Mutating a helical minibinder against a DUF2262 domain

The starting design is a three-helix minibinder of 71 residues, set against the strands and loops of a DUF2262 domain-containing protein from Pirellulaceae. Structures and outcomes here are all computed, so every statement about binding is a prediction rather than a measurement.

Target sequence: MAVDYRNLSKHDFGDDEHSYLGPTATVDIDGRVVALTFEEDLVSDETVDLFRRLAQGWLDNMPAICAATQRHLQVLGPDHEVEAGELELYDITLGFEEGTEAPSGVFFNYQLEDELDSDLCLEFPIEQFQVDWTKPIIVEDDFD

Starting design: SRQKIFMAANKFYRHFGKGMSPEQFLKLKAEAKKILKVNQELAKGASPEEVKELIKSLRVQIENAAAEVRQ

This is the structural model for those sequences.
């Protein structure tokens, strides 16, 4: 059962067969089941609070996210107006610089509705636990 | 670049682990974590092109680990 992201606690993070390769929680964000993944084992009240803010920020910044996605897709092919309902978020990953407990990277992994191999990734800059929502960066797909 | 390696490993782990039992997934996860840590070390100071080559090697390593788990 996915917990509502607003009720997320550090006890929701685990290491079982459903987790990724770091501490993982599964939450509901506006009706979608989303994984929240730590690159390092740095689960704390502060980083959990950050994940709650990231989940809300995805919803609050959807126009900028759609615009960044549309710009990326236009480079790859025919014009397509991207609508919020087409974006299926499935993971938020929190990255860390070696030797620090401060987050250094925030990554949103999503796909287009009905496009099973359409993995997309947006990065947002973060400093001192503050995300700059005005600067979405498409992470180029080097995974093939 | 260590975050790119991490996300790639997650993707390959879930991809090559499709259809595994819970016990098999846990075995694959243990091996993939080891592979991830080695590759994150190799990525330190790596150029963008070197990271691309590491990701290609990472895919093969995790694919091979999945094959071993399925045997």

The binder's first helix lies across the target's strands, near Thr37, Thr93 and Phe107. Its first two helices flank a target loop carrying Tyr20 and Leu21, and its third reaches target Asp142 and Phe143. Acidic target residues, including Asp15, Glu39, Glu40 and Glu98, border the site. Each variant is compared with the parent sequence, the best design up to that point.

1. Q40R sends computed binding sharply down. In the binder's second helix, Gln40 hydrogen-bonds to target Glu39, whereas arginine forms salt bridges with Glu39 and Glu40. Binder Met7 also loses touch with target Thr93, but the contacts do not readily explain so large a drop.

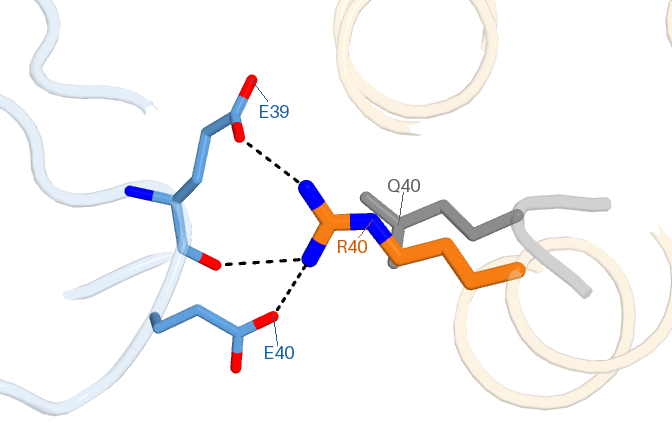
Q40R beside target Glu39 and Glu40, with the old side chain gray, the new one orange and target residues blue. Only one of the repeated predictions is pictured each time, with dashes for its possible hydrogen bonds; the discussion ignores those that don't recur across predictions.

2. R2M is predicted to destabilize the complex severely. Arg2, at the start of the first helix, forms salt bridges with target Glu39 and Glu40. With methionine the binder has no reliable placement, suggesting that this acidic patch needs a positive partner.

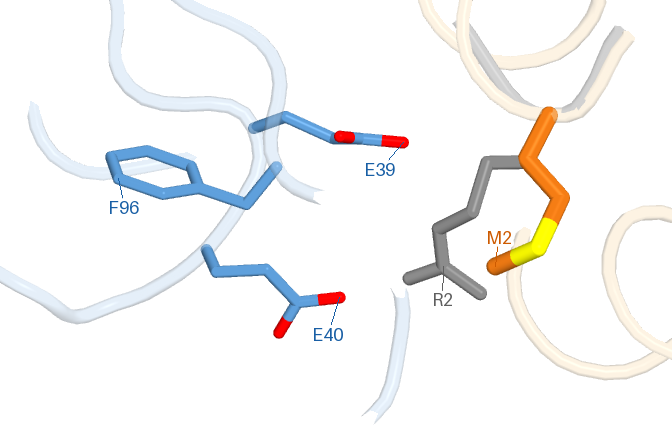
R2M laid onto the parent's pose, near target Glu39, Glu40 and Phe96.

3. R59E makes a far poorer predicted binder. Arg59, in the third helix, has no lasting target contact to lose, yet the variant's pose becomes uncertain. Reversing a charge near such an acidic target may cause repulsion at a distance.

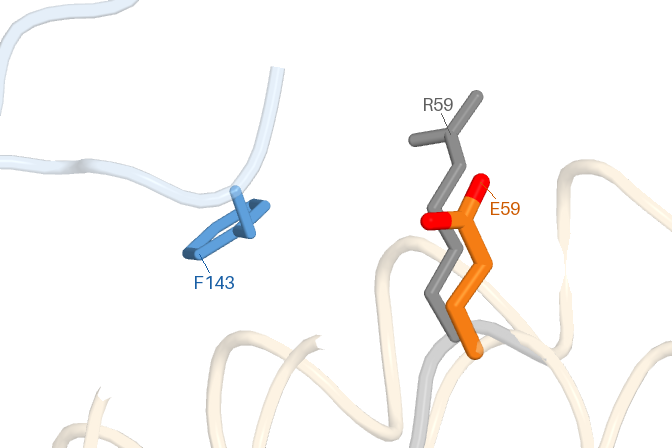
R59E with target Phe143.

4. With Y13E, computed binding goes down steeply. Tyr13 in the first helix rests against target Leu21, and the glutamate variant finds no dependable pose. A charged carboxylate is probably a poor replacement for a ring covering a hydrophobic side chain.

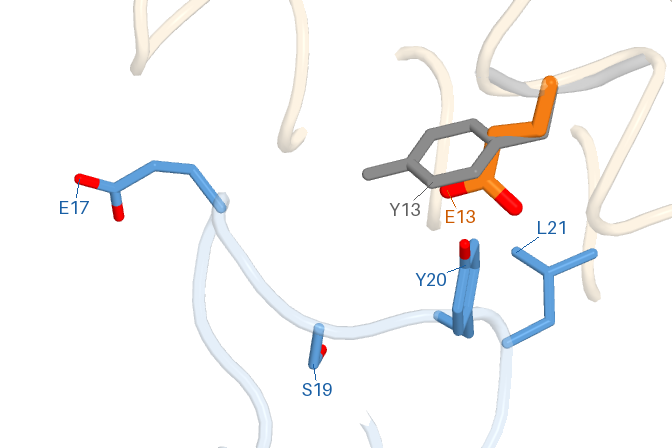
Y13E laid onto the parent's pose, near target Glu17, Ser19, Tyr20 and Leu21.

5. N10L is predicted to destabilize the complex greatly. Asn10 in the first helix sits against target Tyr20 and Leu21 and hydrogen-bonds to the Leu21 backbone, while leucine only grazes Leu21, Asp91, Thr93 and Asn109. Binder Arg14 gains a salt bridge to target Asp91, but Arg2 loses its bridge to Glu39, and binder Phe6 and Met7 shed contacts. Leucine may fit badly enough to shift the helix.

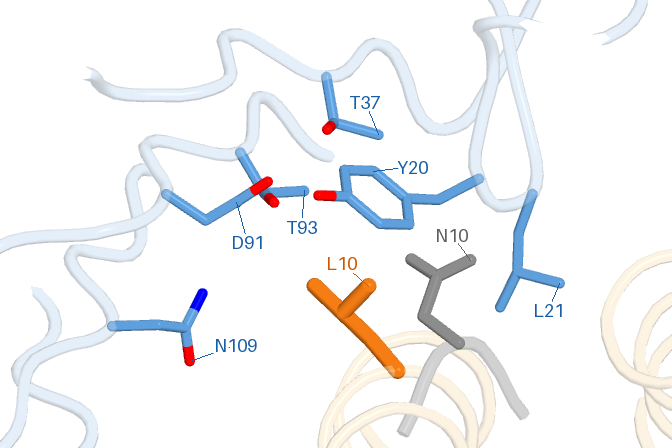
N10L among target Tyr20, Leu21, Asp91, Thr93 and Asn109.

6. M7L gives a better predicted binder and becomes the parent sequence. Met7 in the first helix touches target Thr93, Phe107 and Cys121, and leucine keeps Thr93 and Phe107. No new contact accounts for the gain, though a less flexible hydrophobic side chain may settle onto these strands at lower cost.

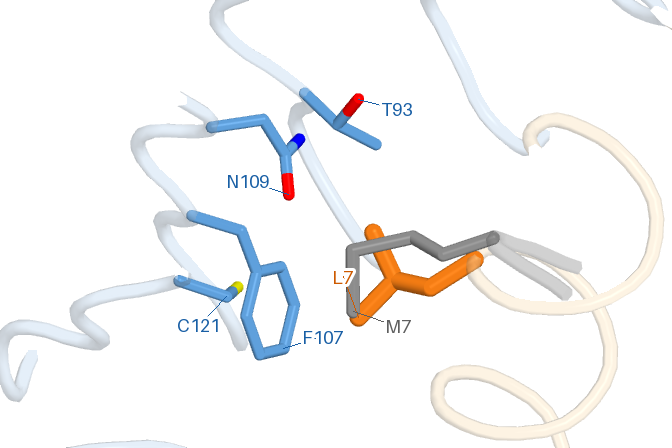
M7L with target Thr93, Phe107, Asn109 and Cys121.

7. R2E and R59Y together take computed binding far down. In this parent, Arg2 pairs with target Glu39, Glu40 and Glu98, while Arg59 just brushes Phe143. The variant has no trustworthy pose. Placing glutamate among glutamates is the likelier cause, given R2M, but the effects are not separated.

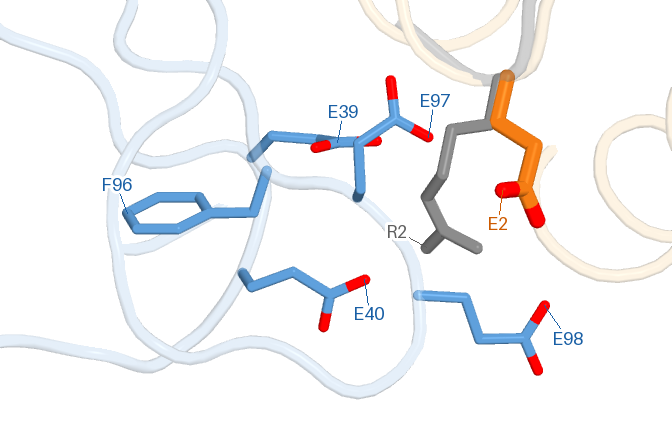
R2E laid onto the parent's pose, near target Glu39, Glu40 and Glu98.

8. Q3S with K4F yields a much poorer predicted binder. Gln3 in the first helix lies against target Gly95 and Phe107 and hydrogen-bonds to Ser104 and the Phe96 backbone; Lys4 only skims target Glu140. The variant cannot be placed with confidence. Serine may be too short for glutamine's partners, although losing lysine's charge could also matter.

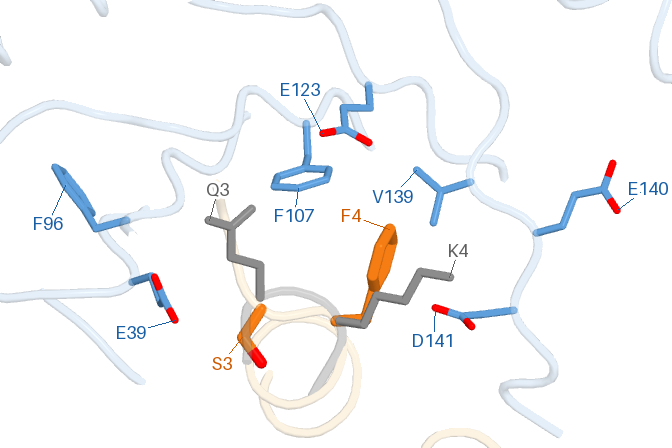
Q3S and K4F laid onto the parent's pose, near target Phe96, Phe107 and Glu140.

9. R59F leaves computed binding about level, and the parent stays. Phenylalanine settles against target Phe143, which arginine hardly reaches, while binder Lys11 loses that same partner. Binder Tyr13 adds a hydrogen bond to the target's Ser19 backbone. Position 59 evidently can do without a positive charge, so the acid was probably the trouble in R59E.

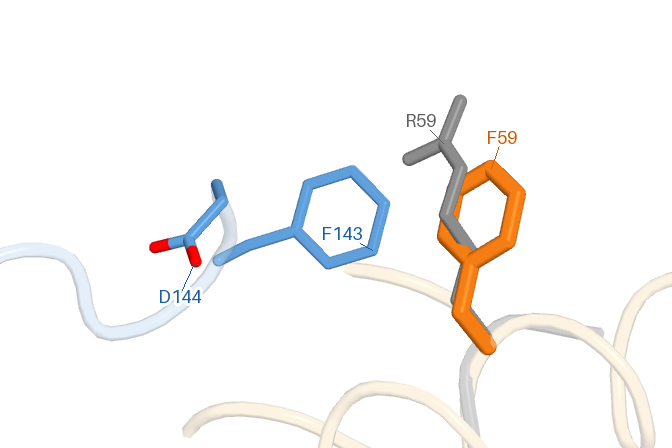
R59F beside target Phe143 and Asp144.

10. G17R is predicted to stabilize the complex and joins M7L in the parent sequence. Gly17, late in the first helix, makes no regular target contact. Arginine reaches the backbone of target Glu17 with a hydrogen bond and leans on Tyr20. It plausibly extends the interface while adding a charge suited to this acidic loop.

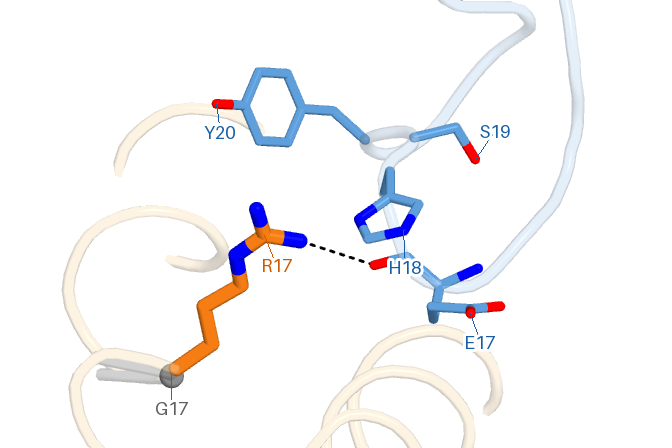
G17R by the target loop from Glu17 to Tyr20.

11. Q40R, now on the updated parent, leaves computed binding essentially unchanged and is not kept. Arginine again exchanges glutamine's hydrogen bond to target Glu39 for salt bridges with Glu39 and Glu40, and binder Glu41 no longer sits close to the like-charged target Glu98. The contrast with the first variant shows that a mutation's effect can depend on the surrounding sequence.

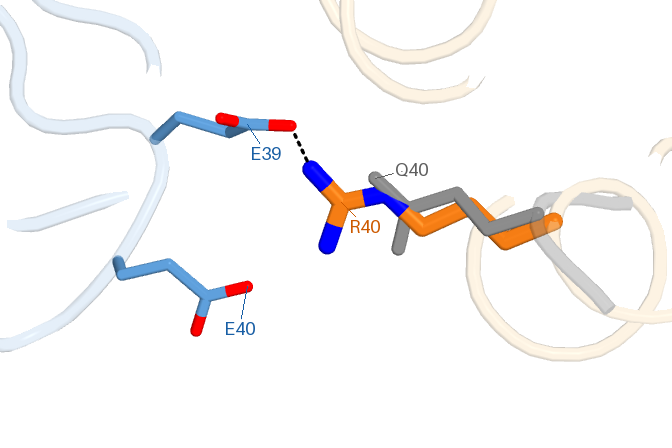
Q40R on the updated parent, with target Glu39 and Glu40.

12. Q40N is about as good a predicted binder as the parent, which remains in place. The shorter asparagine gives up the hydrogen bond to target Glu39, and binder Arg17 loses its bond to the target backbone. Binder Glu41 again leaves target Glu98, perhaps compensating. The bond from Gln40 appears dispensable here.

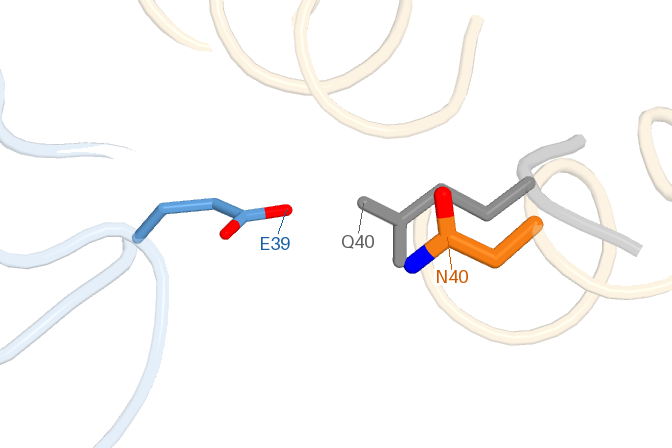
Q40N near target Glu39.

13. Under Q3G, computed binding goes down heavily. Glycine abandons the hydrogen bonds to target Phe96 and Ser104 and makes only glancing contact with Glu39 and Phe107. Binder Lys11 also leaves target Asp119, and added contacts from binder Arg2 and Lys44 to target Glu98 do not compensate. This isolates the importance of Gln3, although glycine may also loosen the helix.

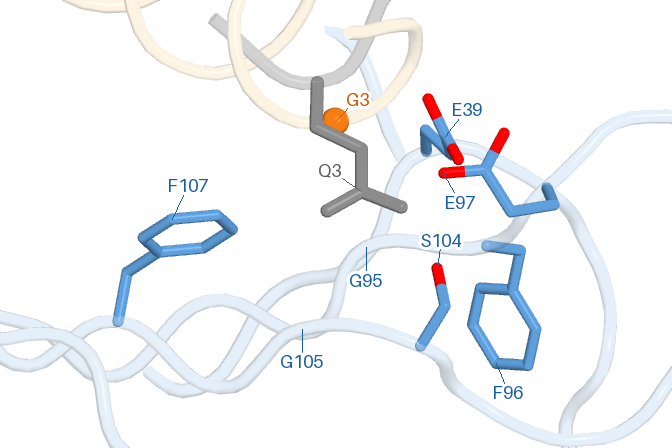
Q3G with target Gly95, Phe96, Ser104 and Phe107.

14. R17K is predicted to destabilize the complex. Lysine hydrogen-bonds to target Ser19 in place of arginine's contacts with Tyr20 and the Glu17 backbone. Binder Pro22, Leu26 and Lys29 each lose a contact with the same loop, though Arg2 gains a bridge to target Glu98. Since the charge is retained, arginine's flat guanidinium group probably matters.

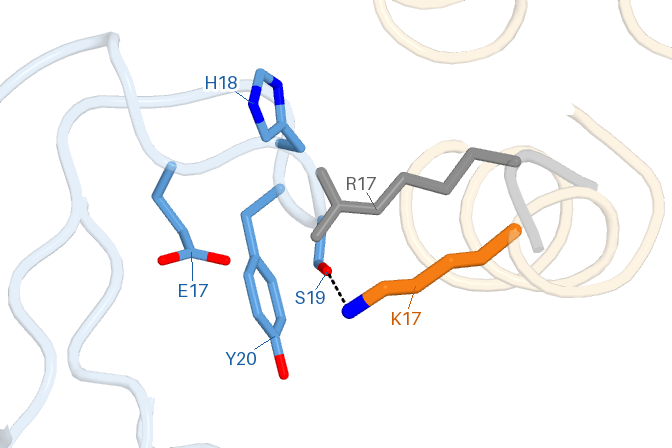
R17K by target Glu17, His18, Ser19 and Tyr20.

15. F6Y combined with L26F is a far poorer predicted binder. Phe6 in the first helix nestles among target Leu21, Thr37, Glu39 and Thr93; tyrosine adds hydrogen bonds to Thr37 and the backbones of Gly22 and Phe38. In the second helix, Phe26 touches target Asp16 and Glu17 as leucine does. Binder Arg17, Pro22 and Lys29 lose loop contacts, so extra bulk at either position may displace the target loop.

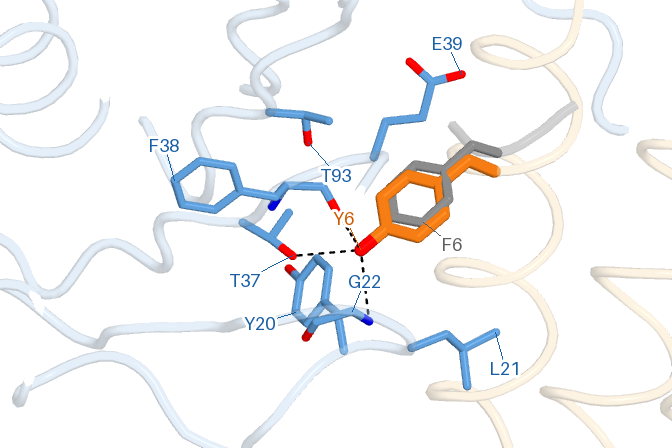
F6Y among target Leu21, Gly22, Thr37, Phe38, Glu39 and Thr93.

16. L36V and R59L bring computed binding down. Leu36 in the second helix presses against target Leu21, which the shorter valine scarcely reaches. Leu59 gains contact with target Phe143, while binder Arg17 slips off Tyr20. As R59F was neutral, thinner cover for Leu21 is the likelier cause, though neither mutation is tested alone.

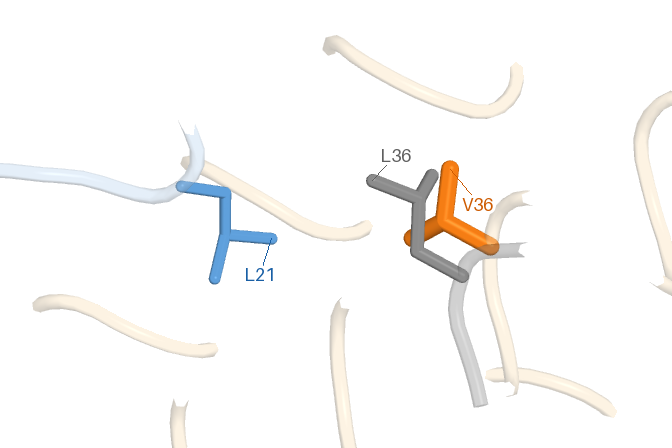
L36V next to target Leu21.

17. N10V with F25K sends computed binding up, and both are kept. In this parent, Asn10 touches target Tyr20 and hydrogen-bonds to the Leu21 backbone; valine drops that bond but lies against both residues. In the second helix, Phe25 rests on target Glu17, which lysine only brushes. Compact valine may fit where leucine does not, and lysine may suit the acidic surroundings, but the credit cannot be divided.

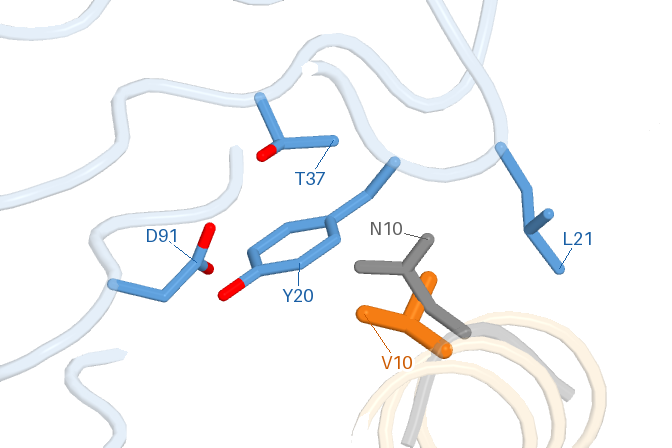
N10V with target Tyr20, Leu21, Thr37 and Asp91.

This variant is the best overall. Carrying M7L, N10V, G17R and F25K, it is a far better predicted binder than the starting design, with a confidently modelled interface.

Final design: SRQKIFLAAVKFYRHFRKGMSPEQKLKLKAEAKKILKVNQELAKGASPEEVKELIKSLRVQIENAAAEVRQ

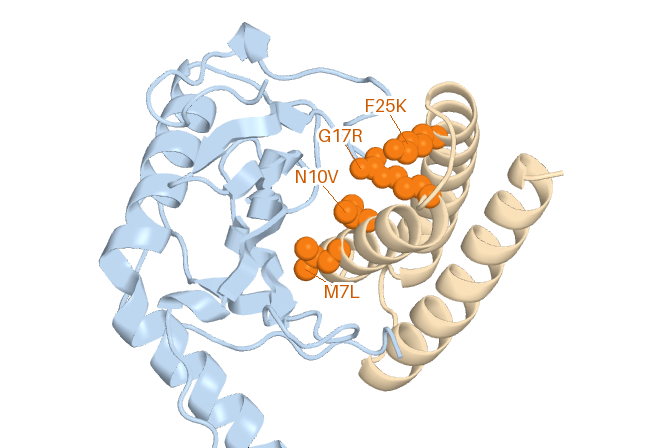
The final complex, with the target pale blue, the binder pale orange and side chains that differ from the start as orange spheres.

The predictions favor a binder whose first helix carries most of the interface. They favor Arg2 facing target Glu39 and Glu40, Gln3 reaching Ser104 and the Phe96 backbone, and Leu7 over Thr93 and Phe107. Around target Tyr20 and Leu21, the best design uses the hydrophobic Phe6, Val10, Tyr13 and Leu36, with Arg17 preferred to lysine at the loop's edge. Binder Lys29 and Lys33 pair with target Asp15, and Lys44 with Glu98, though these positions are never mutated.

Binder positions 40 and 59 offer no predicted gain from the substitutions tried. The predictions disfavor acids at binder positions 2, 13 and 59, loss of the charge at 2, glycine at 3 and leucine at 10. Less certainly, because the mutations come in pairs, they also disfavor more bulk at 6 or 26 and a shorter side chain at 36.